Substitutions in a minibinder against a MarR family regulator

The target is a MarR family transcriptional regulator from Xanthomonadaceae.

Target sequence: MAFKRHPSELAKFIQNAKGENCVRARLWYAMRVLRSFTVSDLLAVAEIENRRTTSSFLNTLARAGFLVARRGNRGRREETSFRLARNSGPQCPAVLRNGAAVWDFNTNTEHPVK

Starting binder sequence: DPRYRRRLLYFRKPGGIIRSALVVQPRDGRVVRIIALPDFDPDSPAAIRAHERNVEREFARALAELQ

This is the structural model for those sequences.
């Protein structure tokens, strides 16, 4: 099956933006290998500079059920840790509708950001 | 050492060269060490063998430092 009727457009956006959004593909790959991580871990491993956009992406994925976040100990300056909860496959999820939903290309399902 | 796991990540660089990182994680998942390994040419069998030796050496070194 070449795609769901809606997802072919999303696949094109992801592939066209892959050169622009290779950061998110690198992050997703690293998440799947590490399984548990902080934002700092991902920035270091994938050699990514932009902390704010990385943190925003992780929080969006967590609100869509792909990650579980556990707040760190603020008194010890510990970062929030994340655990990969939905690991459906190698294709990086796409954020839709300005952050309202996340598309899972591995299962062709849409997950609301809550 | 059963307390720690090693993870390897590979990233493509321009020219077909591979950048790799060795990550040491305890079973509970918090990363304790990230080690940048030398870049290598994946089309060179000798480079692949050297990479594999580097992984073994650096992981053993990291475990010794964590003991």
């Amino acid at each position: 099956m070449a795609f769901k009727r809606h997802p072919s457009e999303l696949a094109k956006f992801i592939q066209n933006a892959k050169g622009e959004n290779c950061v998110r593909a690198r992050l997703w790959y690293a998440m799947r290998v590490l399984r548990s991580f902080t934002v700092s871990d991902l920035l270091a491993v994938a050699e990514i500079e932009n902390r704010r956009t990385t943190s925003s992406f992780l929080n969006t994925l967590a609100r869509a059920g792909f990650l579980v976040a556990r707040r760190g100990n603020r008194g010890r300056r510990e970062e929030t840790s994340f655990r990969l909860a939905r690991n459906s496959g190698p294709q990086c999820p796409a954020v839709l509708r300005n952050g309202a939903a996340v598309w899972d290309f591995n299962t062709n399902t849409e997950h609301p950001v809550k | 050492d059963p307390r720690y796991r090693r993870r390897l990540l590979y990233f493509r660089k321009p020219g077909g060269i591979i950048r790799s990182a060795l990550v040491v994680q305890p079973r509970d998942g918090r990363v304790v060490r990230i080690i940048a390994l030398p870049d290598f040419d994946p089309d060179s069998p000798a480079a692949i063998r050297a990479h594999e030796r580097n992984v073994e050496r650096e992981f053993a070194r990291a475990l010794a430092e964590l003991q």

Every structure and outcome here is a computational prediction, and none has been confirmed by experiment.

Trial 1 makes the binder substitutions K13R and E52F, and predicted affinity is essentially unchanged. Neither original residue has a steady contact with the target. R13, on the binder's first strand, now forms a salt bridge with target E47, and F52, on its helix, rests against target H6. Both contacts look reasonable, yet together they bring no clear gain. The starting design remains the current lead.

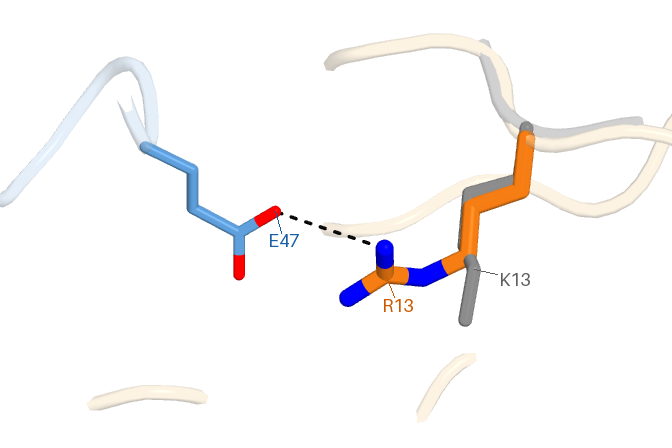
K13R near target E47, with the old binder overlaid on the new pose, the old side chain in gray, the new one in orange and target residues in blue. Each close-up shows one of several predicted models, with close polar atoms joined by dashes; the description keeps to bonds found in a majority of the models.

Trial 2 introduces F11V and G29Q, and modeling suggests a large loss of affinity. In the current lead, first-strand F11 lies against R26, Y29, V45 and A46 in the target's helices, while loop residue G29 only grazes target S36. The variant cannot be placed reliably, so its contacts are unknown. Valine is probably too short to fill the space of the ring, although losing a flexible glycine could also strain the loop.

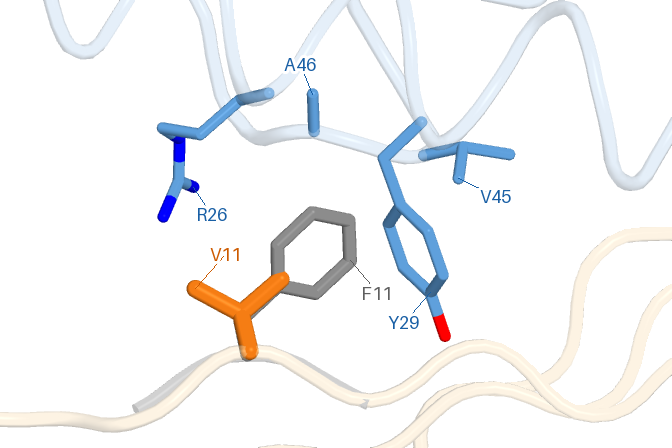
F11V overlaid on the earlier pose, among target R26, Y29, V45 and A46.

Trial 3 pairs L9F with F11E, and expected affinity falls far below that of the current lead. Binder L9, also on the first strand, sits in a hydrophobic patch formed by target Y29, A30, V33 and V45. No dependable binding arrangement emerges for the variant. Phenylalanine may crowd the space that leucine fills, and glutamate would put a charge where a nonpolar ring was. Either could account for the loss.

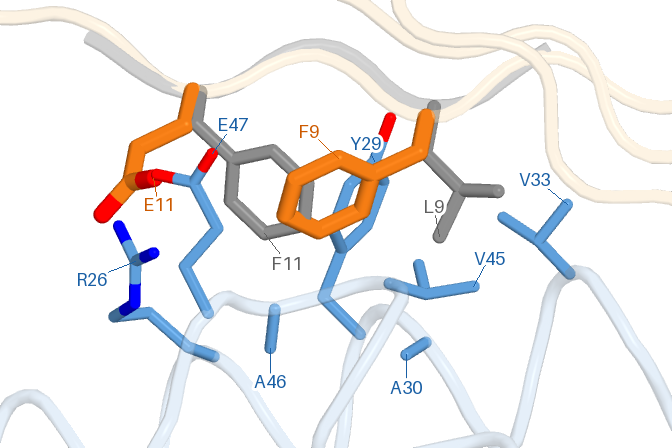
L9F and F11E overlaid on the earlier pose, with target R26, Y29, A30, V33, V45 and A46.

Trial 4 tests R7Q and V31R, and the prediction is much weaker binding. First-strand R7 lies along target V33 and L34 and hydrogen bonds to the backbone of V33, while binder V31 meets target D41 from a loop. The variant's position on the target is uncertain. Arginine near an aspartate sounds attractive, but it may not fit where a compact valine sits, and the shorter, neutral glutamine may be a poor stand-in for R7.

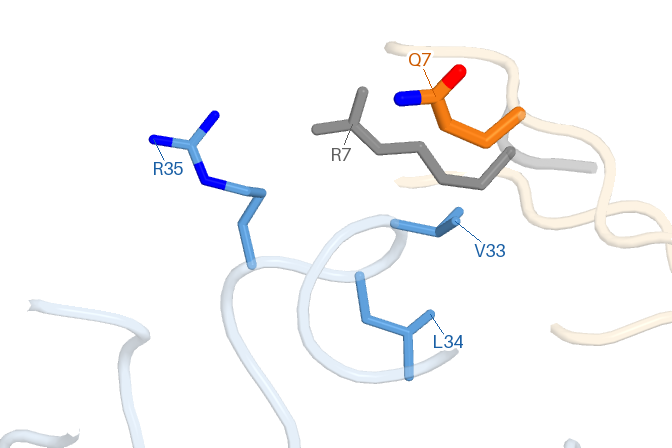
R7Q beside target V33, L34 and R35.

In trial 5, the binder bearing L8V and F11Y is predicted to hold the target about as well as the current lead. Binder position 8 only brushes target Y29 and V33 with either side chain. Y11 keeps the ring contacts with target R26, Y29 and A46, loses the one with V45, and adds a hydrogen bond to the backbone of R26. The site appears to accept either aromatic ring. Neither substitution is carried forward from this trial.

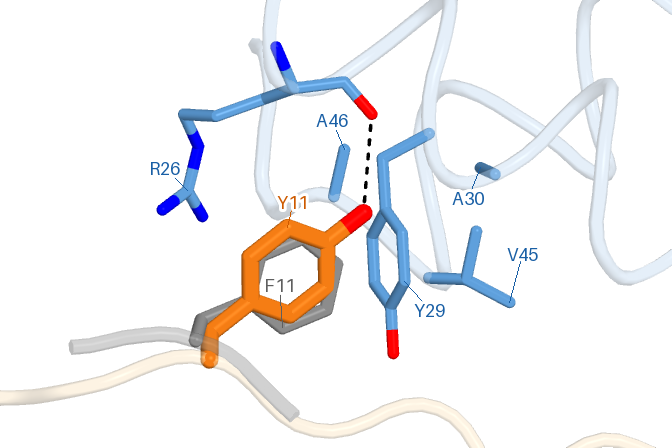
F11Y among target R26, Y29, A30, V45 and A46.

Trial 6 combines R7V and F11M, a variant that shows a large drop in computed affinity. It has no trustworthy placement, so the old contacts are the only guide. A valine side chain cannot make the hydrogen bond that R7 gives to the backbone of target V33. Methionine is hydrophobic but lacks the flat ring that F11 sets against target R26 and Y29. Both changes may contribute.

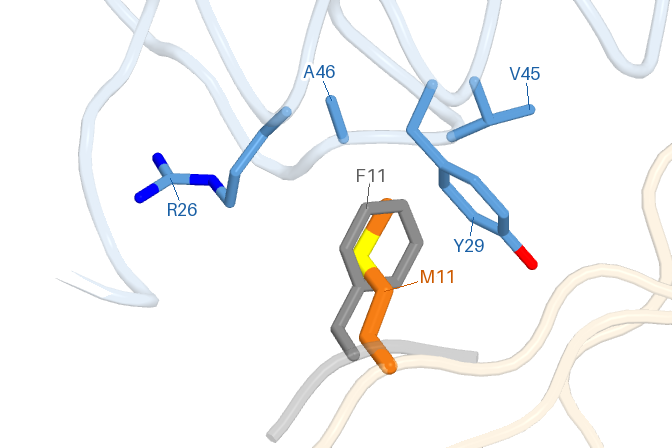
F11M with target R26, Y29, V45 and A46.

Trial 7 brings together L9Y, F11Y and R30K, and modeling suggests that the binder loses much of its affinity. No well-defined complex results. Y11 is tolerated in trial 5, and binder R30 has only a glancing contact with target E79, so suspicion falls on L9Y. As in trial 3, an aromatic ring may be too bulky for the space beside target A30 and V33, though neither trial changes position 9 alone.

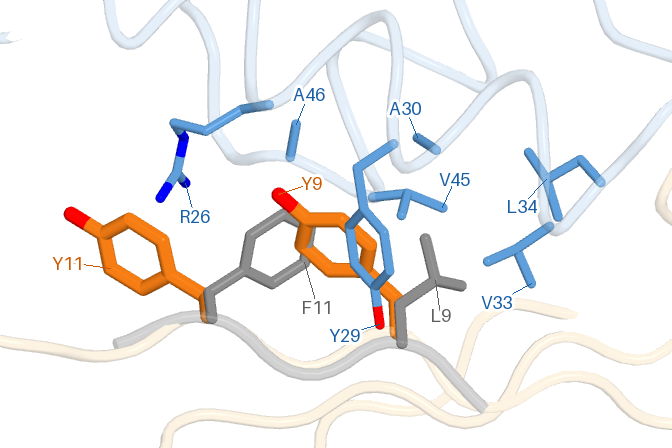
L9Y and F11Y overlaid on the earlier pose, with target R26, Y29, A30, V33 and V45.

Trial 8 applies F11V and V23A, and predicted affinity declines steeply from the current lead. V23, on the binder's second strand, normally touches target L34, and F11 spans the patch around target Y29 and A46. Both substitutions shrink a hydrophobic side chain, plausibly leaving gaps, and the variant settles into no reliable position. F11V is shared with trial 2, which makes it the stronger suspect.

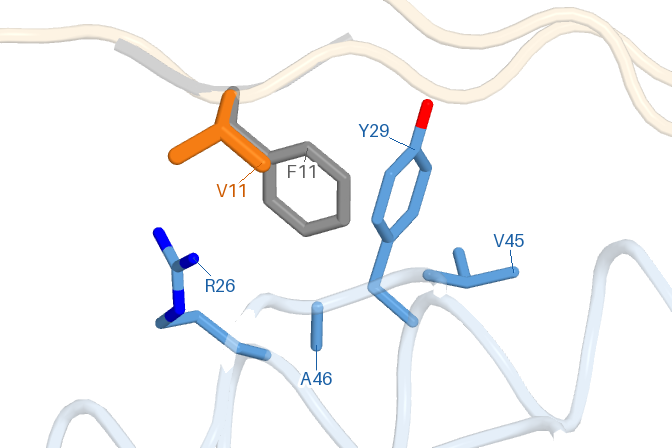
F11V overlaid on the earlier pose, facing target R26, Y29, V45 and A46.

Trial 9 makes F11Y and A36R, and the prediction is improved binding. Y11 again hydrogen bonds to the backbone of target R26. On the binder's third strand, A36 has no steady contact, whereas the long, positive R36 reaches target E47 to form a salt bridge. The neutral result with F11Y in trial 5 points toward A36R, without isolating it. Since a bridge to E47 brings no gain in trial 1, placement may matter as much as charge. This variant becomes the current lead.

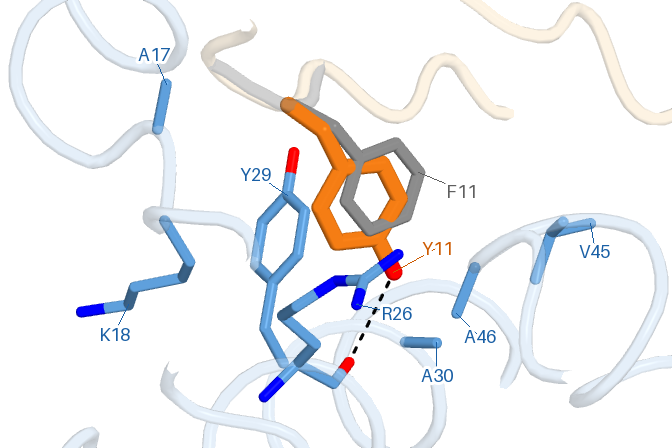
F11Y near target R26, Y29, V45 and A46, with the old binder overlaid on the new pose.

In trial 10, the binder carrying P14K, F40L and E56F is expected to bind far worse than the current lead. Binder P14 and E56 have no steady target contacts, and loop residue F40 only skims target L10. The variant cannot be positioned with confidence, and these sparse contacts do not explain why. An effect on the binder's own shape is possible.

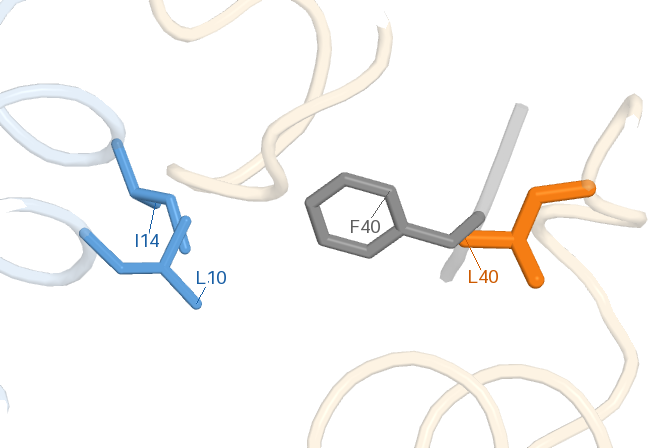
F40L overlaid on the earlier pose, near target L10 and I14.

Trial 11 combines R6N, Y11F and Q25E, giving a large loss in computed affinity. The variant's binding geometry is unresolved. Binder R6 has no steady contact, and phenylalanine at position 11 is workable in the starting design, although restoring it removes a hydrogen bond. The likelier cause is at second-strand Q25, which hydrogen bonds to the backbone of target L34 and S36. Glutamine's amide can donate hydrogen bonds to backbone carbonyls, while a charged glutamate cannot.

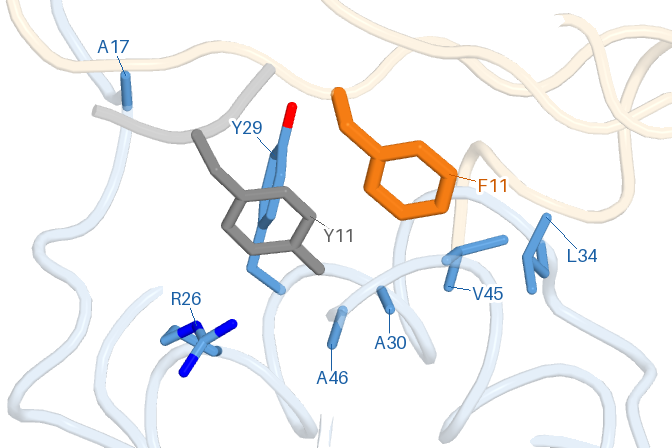
Y11F overlaid on the earlier pose, with target R26, Y29, V45 and A46.

Trial 12 introduces R6Q and R7K, and modeling suggests that the binder gains affinity. Position 6 still makes no steady contact. K7 retains arginine's packing against target V33 and L34, and now hydrogen bonds to the backbone of both, where R7 bonds only to V33. Lysine's compact charged tip may fit better among the carbonyls at the end of this target helix, although an indirect effect of R6Q cannot be excluded. Both substitutions join the current lead.

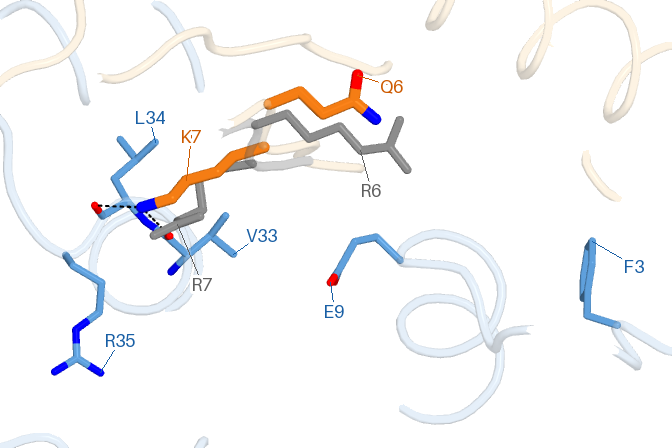
R7K and R6Q with target F3, E9, V33, L34 and R35.

Trial 13 tests V23R, G29R and I34T, and expected affinity drops far below that of the current lead. Binder V23 covers target L34, third-strand I34 rests on target D41 and V45, and binder G29 lightly touches target S36. No credible docked arrangement is found. Putting charged or polar groups against the target's L34 and V45 probably spoils hydrophobic packing, and replacing the loop glycine may add strain.

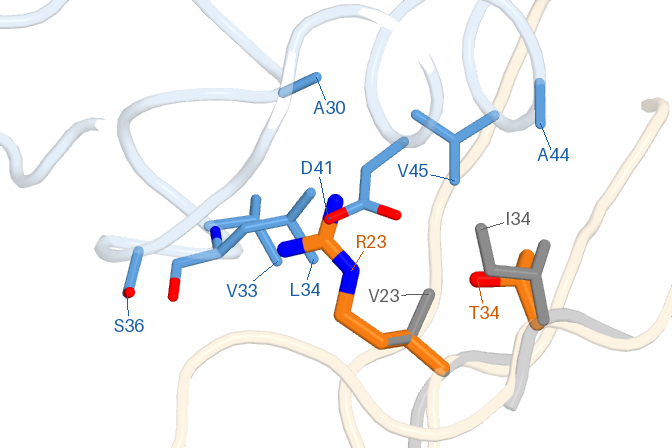
I34T and V23R overlaid on the earlier pose, near target L34, S36, D41 and V45.

Trial 14 makes the loop substitutions F40S and P42T, and predicted binding is greatly weakened. In the current lead, F40 leans on target L10 and P42 grazes target I14. Neither replacement keeps a steady contact, and I48 in the binder's helix also loses its hold on target L10. This outlying hydrophobic patch may contribute directly, or the ring and the rigid proline may support the binder's local shape. Trial 10 also removes F40 and fits either reading.

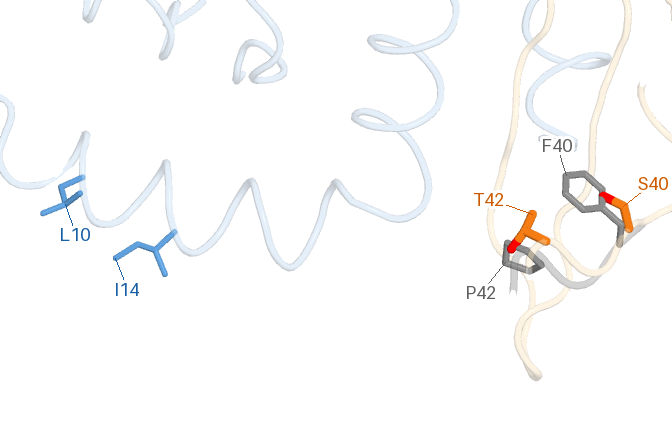
F40S and P42T beside target L10 and I14.

In trial 15, the binder with R19E and R36N is predicted to stick far less well than the current lead. Both arginines form salt bridges with target E47, and second-strand R19 also hydrogen bonds to the backbone of target V45. The variant has no reliable bound structure, but the chemistry suggests a cause: E47 loses both positive partners and would face a repelling negative charge at binder position 19.

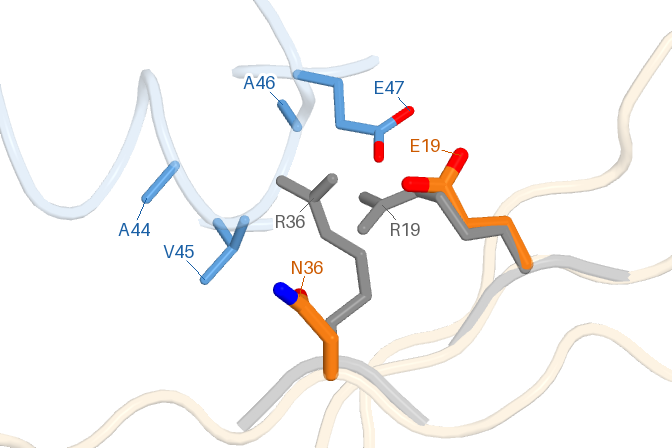
R19E and R36N overlaid on the earlier pose, with target A44, V45, A46 and E47.

Trial 16 combines A21V, R30T and I48V, and computed affinity rises. On the second strand, V21 reaches target V45, where alanine has no steady contact. T30 gives up arginine's salt bridge with target E78 and nestles against the target loop of S36, F37 and T38, while neighboring binder V31 gains a backbone hydrogen bond to target D41. There are losses too. V48 lacks isoleucine's contacts with target F3 and L10, and binder K7, Y10 and I34 stop packing against target L34, E9 and D41, respectively. A closer fit around positions 21 and 30 plausibly outweighs these, though no single substitution can be credited. All three are kept.

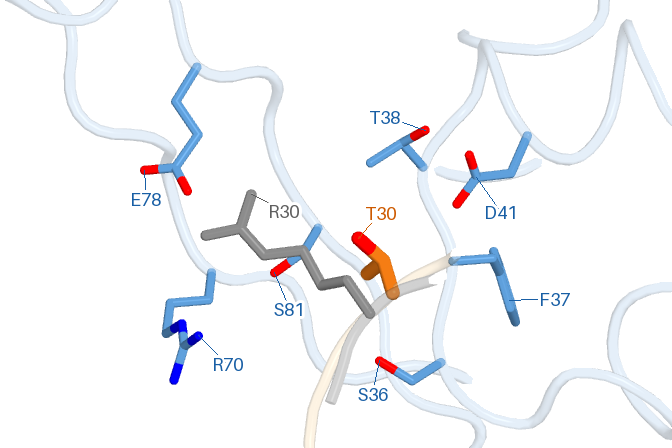
R30T with target S36, F37, T38, D41 and E78.

The design from trial 16 is the best overall and is predicted to bind far better than the start. It carries R6Q, R7K, F11Y, A21V, R30T, A36R and I48V, and its interface is modeled with confidence.

Final binder sequence: DPRYRQKLLYYRKPGGIIRSVLVVQPRDGTVVRIIRLPDFDPDSPAAVRAHERNVEREFARALAELQ

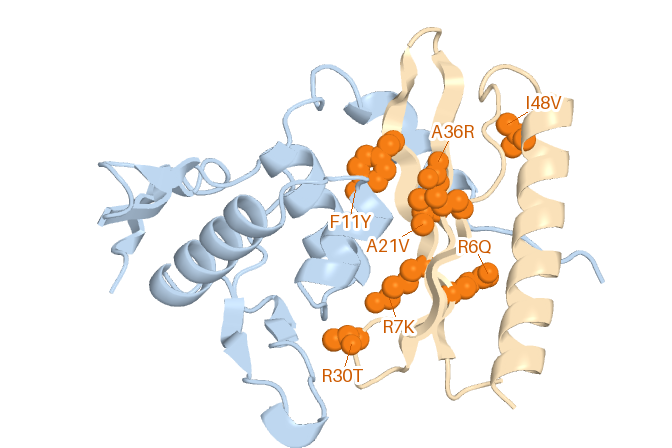
The whole final complex, with the target in pale blue, the binder in pale orange and the side chains that differ from the start as orange spheres.

Against this target, the predictions favor a binder whose strands cover the hydrophobic face of the target's helices with well-sized side chains. That means leucine at binder position 9 against target Y29, A30 and V33, and an aromatic ring at position 11, where tyrosine can also bond to the backbone of target R26. Branched nonpolar residues at binder positions 21, 23, 31 and 34 complete the cover over target L34 and V45.

Around that core, the predictions favor lysine at binder position 7 and glutamine at 25 to hydrogen bond with the backbone of target V33, L34 and S36. They also favor a compact threonine at binder position 30 against the target's loop, and arginines at 19 and 36 facing target E47. Because the substitutions come in groups, the cautions are inferences: avoid a ring at binder position 9, a nonaromatic residue at 11, charged or polar replacements at 23, 31 and 34, acidic residues at 19 or 25, and changes to the loop that holds F40 and P42.